Engineer: The target is a Cupin 2 conserved barrel domain protein from Chloroflexales: MNIEEVLHKVQHDGPATSINSEQLNVNLLHLSQGASIPQHINDELDVLFVVIQGTCKLFVDNQTTVLRTGMAAVVPAGRVRALRCTIGPLVYLTCHRRRAPLMPKIPERN

The starting design is a 69-residue minibinder: DEQLEKALEMVRKEVGEEAAEELREKIEKIDPSEYKSLEFVHELPDGSKYIVWLLFNGKDLDFFIIKKN

Structure prediction before any mutation:
């Protein structure tokens, strides 16, 4: 992942690059000014947010935090979250653990 | 499958039933093992625009919904 290249080359909103391992999914995202991530819940995973460039408002339940370059936050699983790019372009990194495979689980009793 | 259904439900809630159905039809035409990602764009009559990204990580699925004015 070369963050400098993303800062200089990417103008399209969405994930610009990703690193995935056995345990972590890491995404680098680009949002233009005024673009937002609508309100949602991640019920399984804590998510780390790190702002590389720009400024956003991060909404978690009823709280608002302004994140700018160099600032980070962790949003715990089960919290309602949304994000808005207030000073664009916003480039930020998300990191979370890898989800379990999409295969059916064997029910367990005892 | 479970993450895909969560993504479709979230698109239905945030963007609309028509958008969710269009996305489902698009996904049914691909083999996810052959794709790294899928971008789906839907524009509403009021001019708002939604971009949905699906990231196929081999073993799981990340998705992102982006709203633009």
């Amino acid at each position: 992942m070369n963050i400098e290249e993303v800062l200089h080359k990417v103008q399209h909103d969405g994930p610009a690059t990703s690193i995935n391992s056995e345990q972590l999914n890491v995404n680098l995202l680009h949002l233009s000014q005024g673009a937002s991530i609508p309100q949602h819940i991640n019920d399984e995973l804590d998510v780390l947010f790190v702002v590389i460039q720009g400024t956003c408002k991060l909404f978690v339940d009823n709280q608002t935090t302004v994140l700018r370059t160099g600032m980070a936050a962790v949003v715990p699983a089960g919290r309602v979250r949304a994000l808005r790019c207030t000073i664009g372009p916003l480039v930020y990194l998300t990191c979370h653990r890898r989800r379990a495979p999409l295969m059916p689980k064997i029910p367990e009793r005892n | 499958d479970e993450q895909l259904e969560k993504a479709l439900e979230m698109v239905r809630k945030e963007v609309g039933e028509e958008a969710a159905e269009e996305l489902r039809e698009k996904i049914e035409k691909i083999d996810p093992s052959e794709y790294k990602s899928l971008e789906f764009v839907h524009e509403l009559p009021d001019g708002s625009k939604y971009i949905v990204w699906l990231l196929f990580n081999g073993k799981d699925l990340d998705f992102f919904i982006i709203k633009k004015n």

Where do they meet?

Analyst: The binder's second and third strands lie against target strand residues Asn25, Asn27, Leu29 and Leu31 and the loop from His12 to Pro15. Its first helix reaches target Pro38 and His40, and several polar residues meet target Arg98 and Arg99. All structures and binding effects here are computed, not measured.

Engineer: Binder Glu39, in the first strand, hydrogen-bonds to and rests against target His12. Would E39S be expected to raise or lower binding?

Analyst: Raise it, most likely, and this mutant becomes the baseline. Ser39 has no lasting target contact, but binder Ile51, Phe64 and Asn69 gain packing against target Asp13, Pro15 and Gly34, respectively. The smaller side chain may let the sheet settle closer.

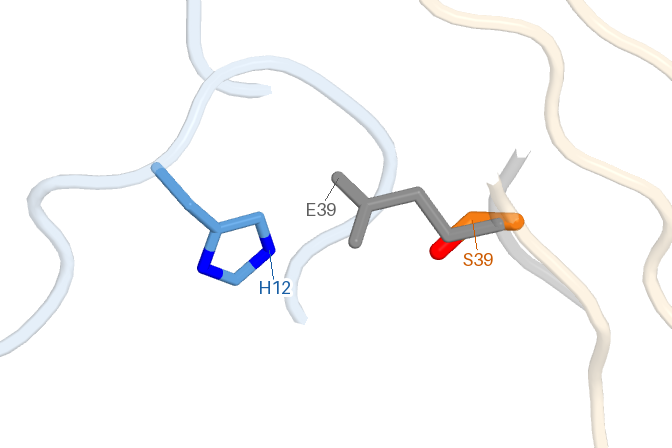
E39S beside target His12, with the old side chain gray, the new one orange and target residues blue. Each close-up shows one of several predicted models, with close polar atoms joined by dashes; the description keeps to bonds found in a majority of the models.

Engineer: In the binder's third strand, Phe63 makes no steady contact, while Phe64 lies against target Pro15, Asn27 and Leu29. Does a mutant with F63L and F64Y bind more tightly than the baseline?

Analyst: No, predicted binding is weaker. Tyr64 keeps that packing and adds a hydrogen bond to target Asn27, but binder Gln3 and Ile51 lose their contacts. The hydroxyl may be costly to bury, though this pair alone cannot assign blame.

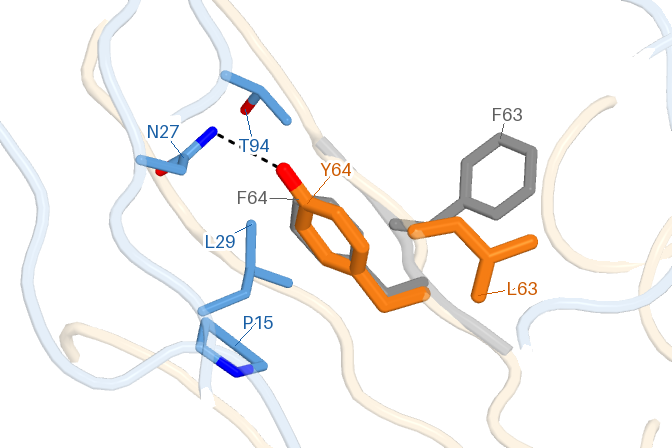
F64Y and F63L with target Pro15, Asn27, Leu29 and Thr94.

Engineer: Binder Gln3, in the first helix, touches target Arg99, and second-strand Asn57 hydrogen-bonds to target Arg98. Do Q3L and N57D together do anything to binding?

Analyst: Yes, they are predicted to weaken it. Leu3 loses contact, while Asp57 forms a salt bridge with target Arg98 and a hydrogen bond to Asn20. These apparently fail to repay the losses, which include the backbone bond to Arg98.

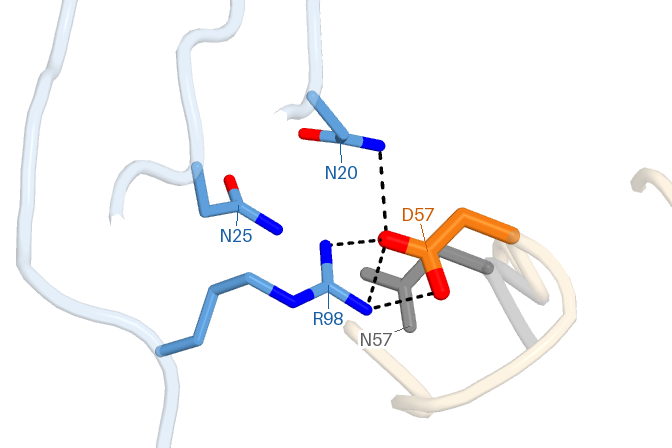
N57D with target Asn20, Asn25 and Arg98.

Engineer: F64P removes the binder ring that covers target Pro15, Asn27 and Leu29. How would you characterise its impact on the bound state?

Analyst: The modelled bound state is greatly destabilised, and no reliable arrangement of the two proteins emerges. Proline lacks both the broad packing surface and a backbone amide hydrogen, so it probably disrupts the strand as well.

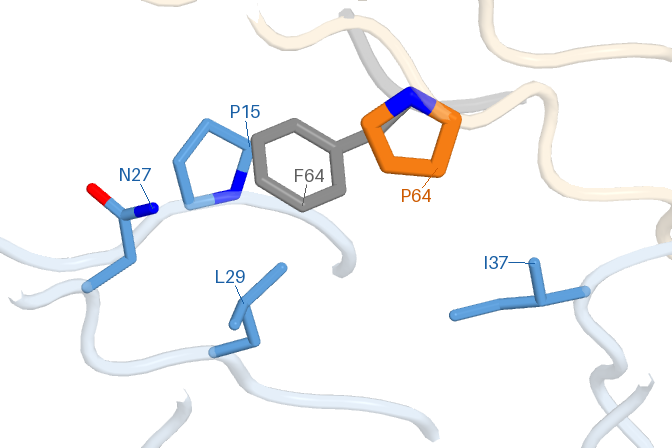
F64P with target Pro15, Asn27, Leu29 and Ile37.

Engineer: Would F63L alone, at a binder position with no steady target contact, be a step backward?

Analyst: More like standing still, by the prediction, so the baseline stays. Leu63 also keeps clear of the target, and binder Gln3, Lys6 and Ile51 lose contacts at no evident cost. That points to F64Y as the liability in the earlier pair.

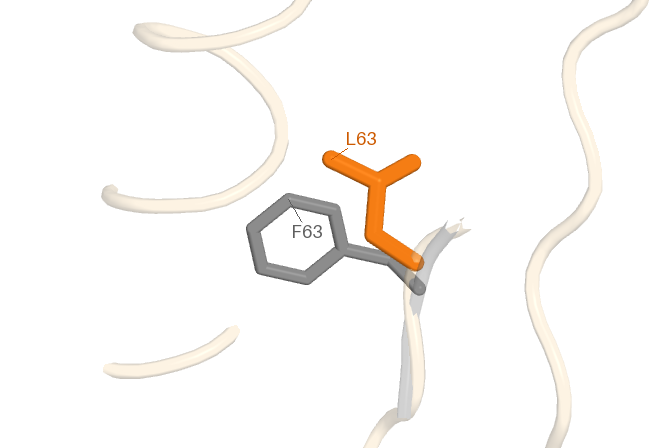
F63L, with no target residue near enough to draw.

Engineer: Binder Ile66, in the third strand, sits against target Asp13 and Leu31. Should I66F raise or lower binding?

Analyst: Lower it, most likely, and by a lot. Phe66 reaches target Gly14, Leu29, Leu31 and Ile37, but binder Ile51 and Asn69 lose their packing. The bulkier ring may lift its neighbours away from the surface.

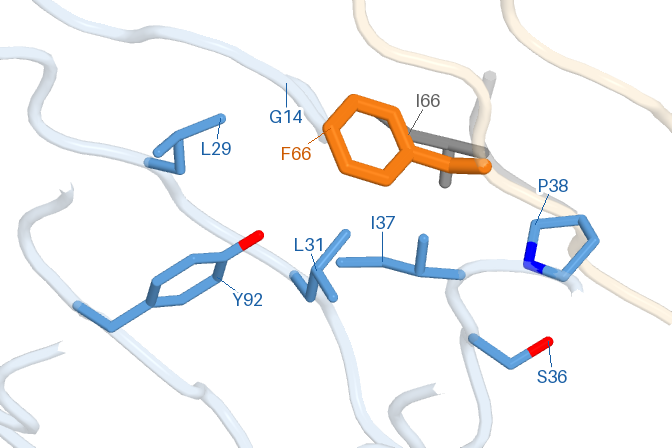
I66F with target Gly14, Leu29, Leu31 and Ile37.

Engineer: Binder Glu14, in the first helix, grazes target Pro38 and Gln39, and binder loop residue Lys59 forms a salt bridge with target Glu22. Does the mutant with E14L and K59E bind more tightly?

Analyst: Yes, it is predicted to, and both substitutions enter the baseline. Leu14 packs against target Pro38, while Glu59 only brushes Arg98 and Pro101. Binder Asp60 switches its salt bridge from target Arg98 to Arg99. Leucine plausibly suits the nonpolar proline ring, but either substitution could supply the gain.

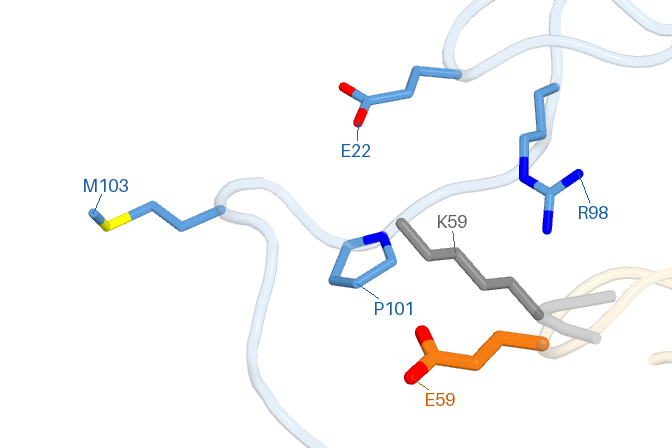
K59E with target Glu22, Arg98, Pro101 and Met103.

Engineer: Besides that salt bridge, third-strand Asp60 hydrogen-bonds to target Asn25 and the Arg99 backbone, and lies against both arginines. Does D60Q affect binding at all?

Analyst: Yes, it weakens predicted binding. Gln60 keeps the packing and the backbone bond but loses the salt bridge and the bond to target Asn25. A short, charged side chain seems better suited to serving both partners.

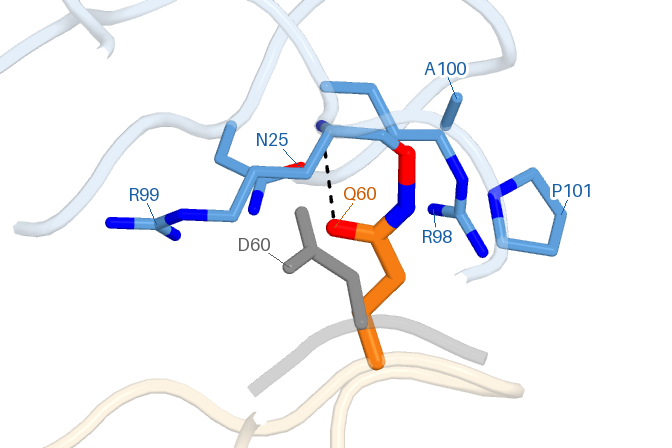
D60Q with target Asn25, Arg98 and Arg99.

Engineer: Binder Glu59 only skims target Arg98 and Pro101, and Phe63 still has no steady partner. What do E59N and F63L do to the bound state?

Analyst: They stabilise it in the model, and both join the baseline. Asn59 lightly touches target Arg98 through Pro101, Leu63 stays off the target, and binder Asp60 regains its salt bridge with Arg98. Since F63L is neutral on an earlier baseline, Asn59 is the likelier contributor, perhaps by removing a competing charge beside Asp60.

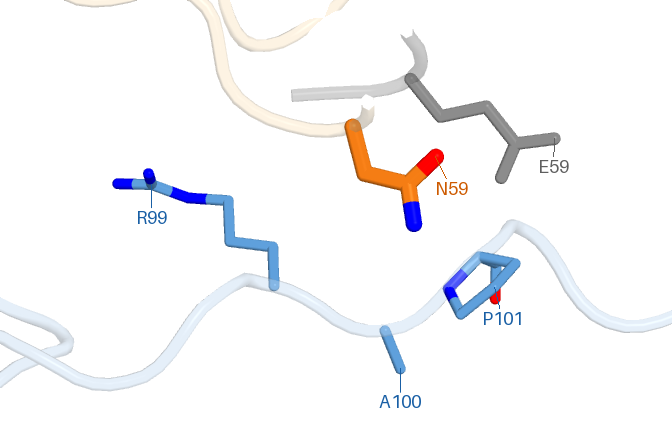
E59N with target Arg99, Ala100 and Pro101.

Engineer: Binder Asn57 holds target Arg98 through backbone and side-chain hydrogen bonds. Would N57E be a step backward?

Analyst: Yes, predicted binding worsens. Glu57 engages target Asn20 instead, binder Asp60 loses its bond to target Asn25, and binder Met10 and Leu14 lose their packing. The longer side chain may shift how the whole binder sits.

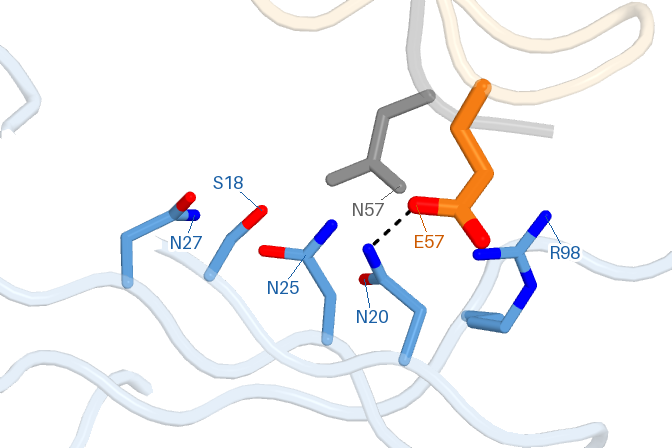
N57E with target Asn20, Asn25 and Arg98.

Engineer: Binder Asp60 bonds with target Asn25, Arg98 and Arg99, while Phe64 covers target Pro15, Asn27 and Leu29. Would D60Q with F64Y be expected to raise or lower binding?

Analyst: Lower it, most likely. Gln60 retains only glancing contacts. Tyr64 hydrogen-bonds to target Asn27, but binder Asp62 loses its own bond to that residue, so the hydroxyl may merely displace an existing partner.

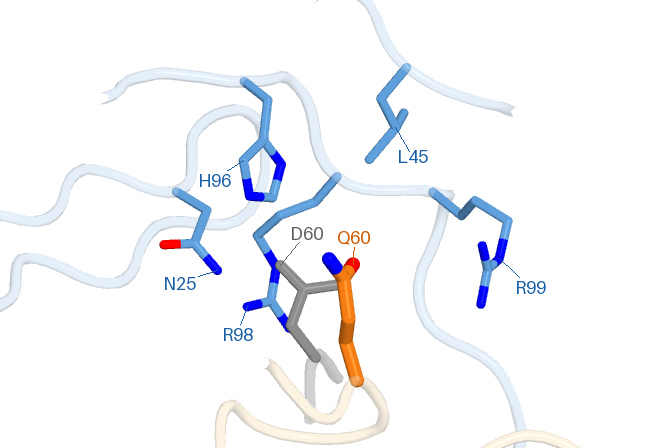
D60Q with target Asn25, His96, Arg98 and Arg99.

Engineer: N57E with F64Y changes the binder's amide at target Arg98 and its ring over Pro15, Asn27 and Leu29. Does this mutant bind more tightly?

Analyst: No, computed binding is far weaker. Glu57 keeps only the backbone bond to target Arg98, Tyr64 again bonds to Asn27, and binder Asp60 loses target Asn25. The drop exceeds that of N57E alone, suggesting that tyrosine costs more than its hydrogen bond returns.

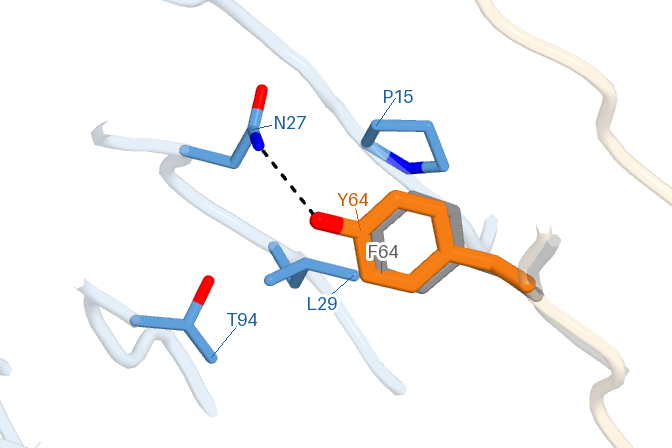
F64Y with target Pro15, Asn27, Leu29 and Thr94.

Engineer: Binder Asp62, in the third strand, hydrogen-bonds to target Asn25 and Asn27. Does D62V do anything to binding?

Analyst: Yes, it is predicted to weaken it severely, leaving no dependable placement for the binder. Valine generally suits strands, but its side chain cannot hydrogen-bond, which probably leaves the target's amides without a partner.

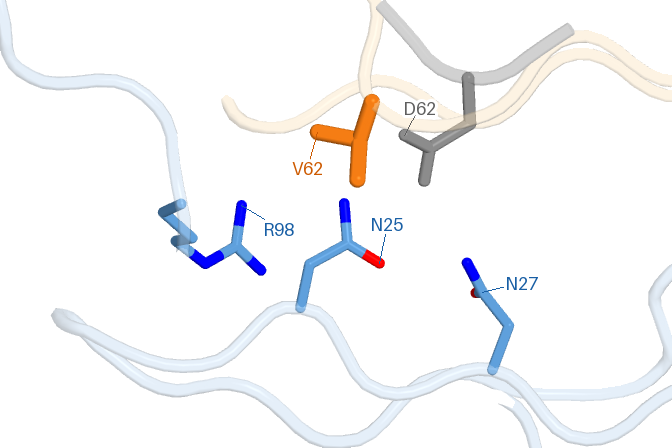
D62V laid onto the earlier design's pose, with target Asn25, Asn27 and Arg98.

Engineer: Binder Gln3 leans on target Arg99, and Phe64 on the patch around target Leu29. How do Q3Y and F64I affect the bound state?

Analyst: They strongly destabilise the modelled complex, and its geometry is too uncertain to read contacts from. Losing the flat ring at position 64 would fit the proline result, but Tyr3 may also contribute.

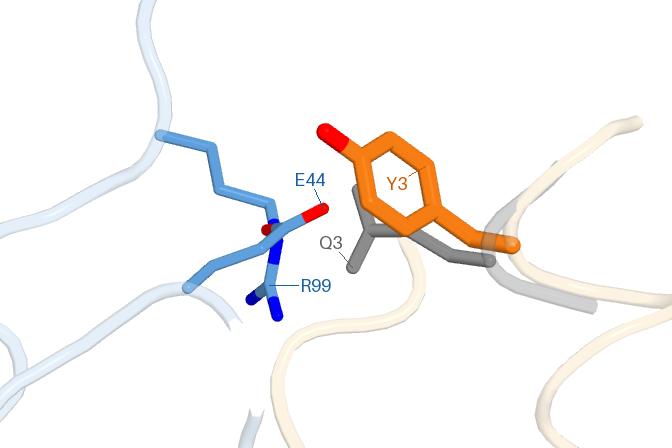
Q3Y laid onto the earlier design's pose, with target Glu44 and Arg99.

Engineer: Binder Ile66 now touches target Asp13, Gly14 and Leu31, and terminal Asn69 touches target Gly34. Would I66F with N69D be a step backward?

Analyst: Yes, binding is expected to worsen. Phe66 meets target Gly14, Leu31 and Ile37, and Asp69 forms a salt bridge with Arg84. Binder Ile51 again loses target Asp13, consistent with crowding by the ring. The penalty is milder than for I66F alone, but the baseline differs, so Asp69 cannot be credited.

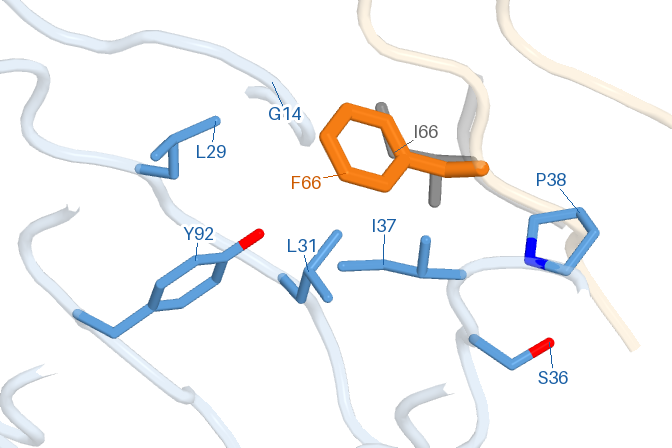
I66F with target Gly14, Leu31, Ile37 and Pro38.

Engineer: Binder Leu14 rests on target Pro38, and Asn57 bonds to target Arg98. Should L14E with N57E raise or lower binding?

Analyst: Lower it sharply, the predictions say. Glu14 hardly reaches target Pro38 and Gln39, while Glu57 touches Asn20 and keeps only the backbone bond to Arg98. This is worse than N57E alone, which supports a nonpolar side chain at position 14.

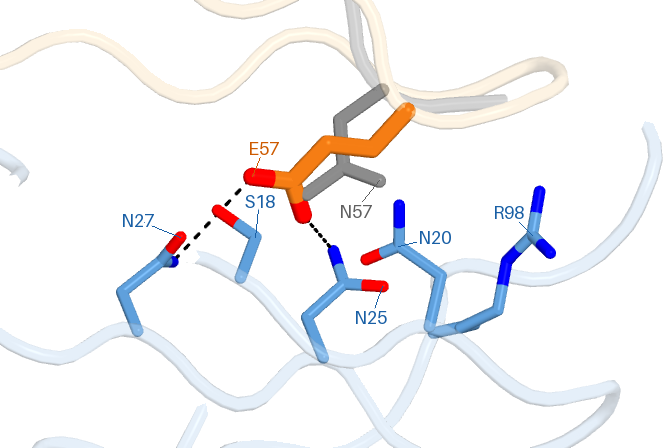
N57E with target Ser18, Asn20 and Arg98.

Engineer: Binder Asn57 and Asp60 both grip target Arg98, and Asp60 also bonds to target Asn25 and Arg99. Does combining N57E and D60Q give tighter binding?

Analyst: No, modelled binding is weaker. Glu57 gains a salt bridge to target Arg98 and a bond to Asn20, but Gln60 gives up its own salt bridge and the Asn25 bond, and binder Asp62 loses target Asn27. Moving the charge apparently does not preserve the polar network.

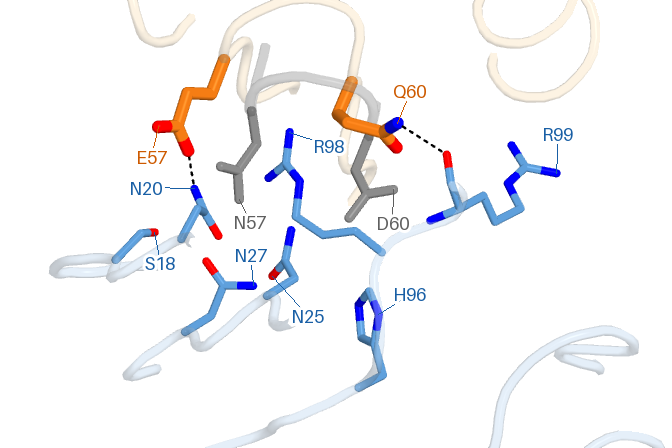
D60Q and N57E with target Asn20, Asn25, Asn27, Arg98 and Arg99.

Engineer: Binder Trp53, in the second strand, lies across target His12, Gly14 and Pro15 and hydrogen-bonds to the Asp13 backbone. Binder Asn69 meets target Gly34. Do W53M and N69I change binding?

Analyst: Yes, they greatly weaken predicted binding, and no trustworthy complex emerges. Methionine offers neither tryptophan's broad ring nor its hydrogen-bond donor, a plausible cause, although the two substitutions are not separated.

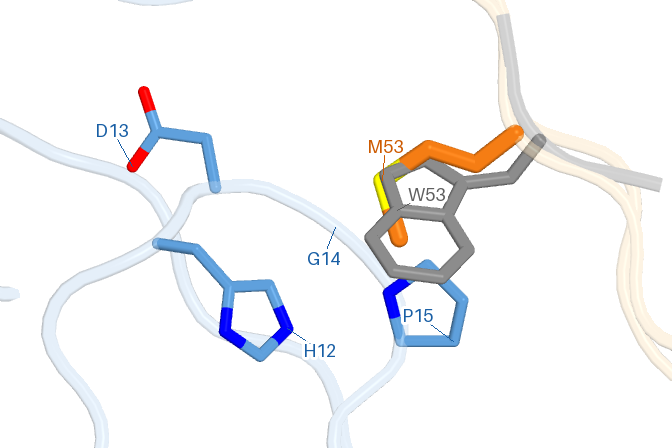
W53M laid onto the earlier design's pose, with target His12, Asp13, Gly14 and Pro15.

Engineer: Which design comes out best overall?

Analyst: The one carrying E14L, E39S, K59N and F63L relative to the start. Its interface is confidently modelled, and it is predicted to bind far better than the starting design: DEQLEKALEMVRKLVGEEAAEELREKIEKIDPSEYKSLSFVHELPDGSKYIVWLLFNGNDLDLFIIKKN

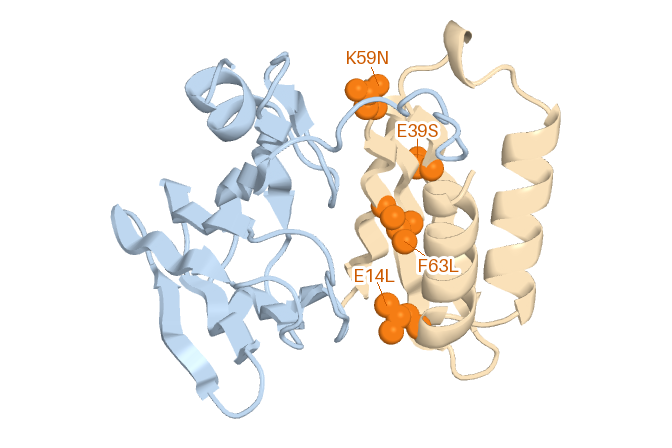
The final complex, with the target pale blue, the binder pale orange and side chains that differ from the start as orange spheres.

Engineer: So what does this target want from a binder?

Analyst: The predictions favor a sheet with closely fitted nonpolar residues: Phe64 over target Pro15, Asn27 and Leu29, Ile66 against target Leu31, and probably Trp53 along the target's His12 loop. Beside these they favor short polar side chains, with binder Asn57 and Asp60 at target Arg98, and binder Asp62 bridging target Asn25 and Asn27.

At the edges, they favor nonpolar Leu14 against target Pro38, a small serine at binder position 39 and, less certainly, a neutral asparagine at 59. Binder position 63 accepts phenylalanine or leucine.

They argue against an acid at binder position 57, glutamine at 60, valine at 62, tyrosine or proline at 64, and phenylalanine at 66. An added hydrogen bond or salt bridge is not expected to help here if it unsettles the contacts around it.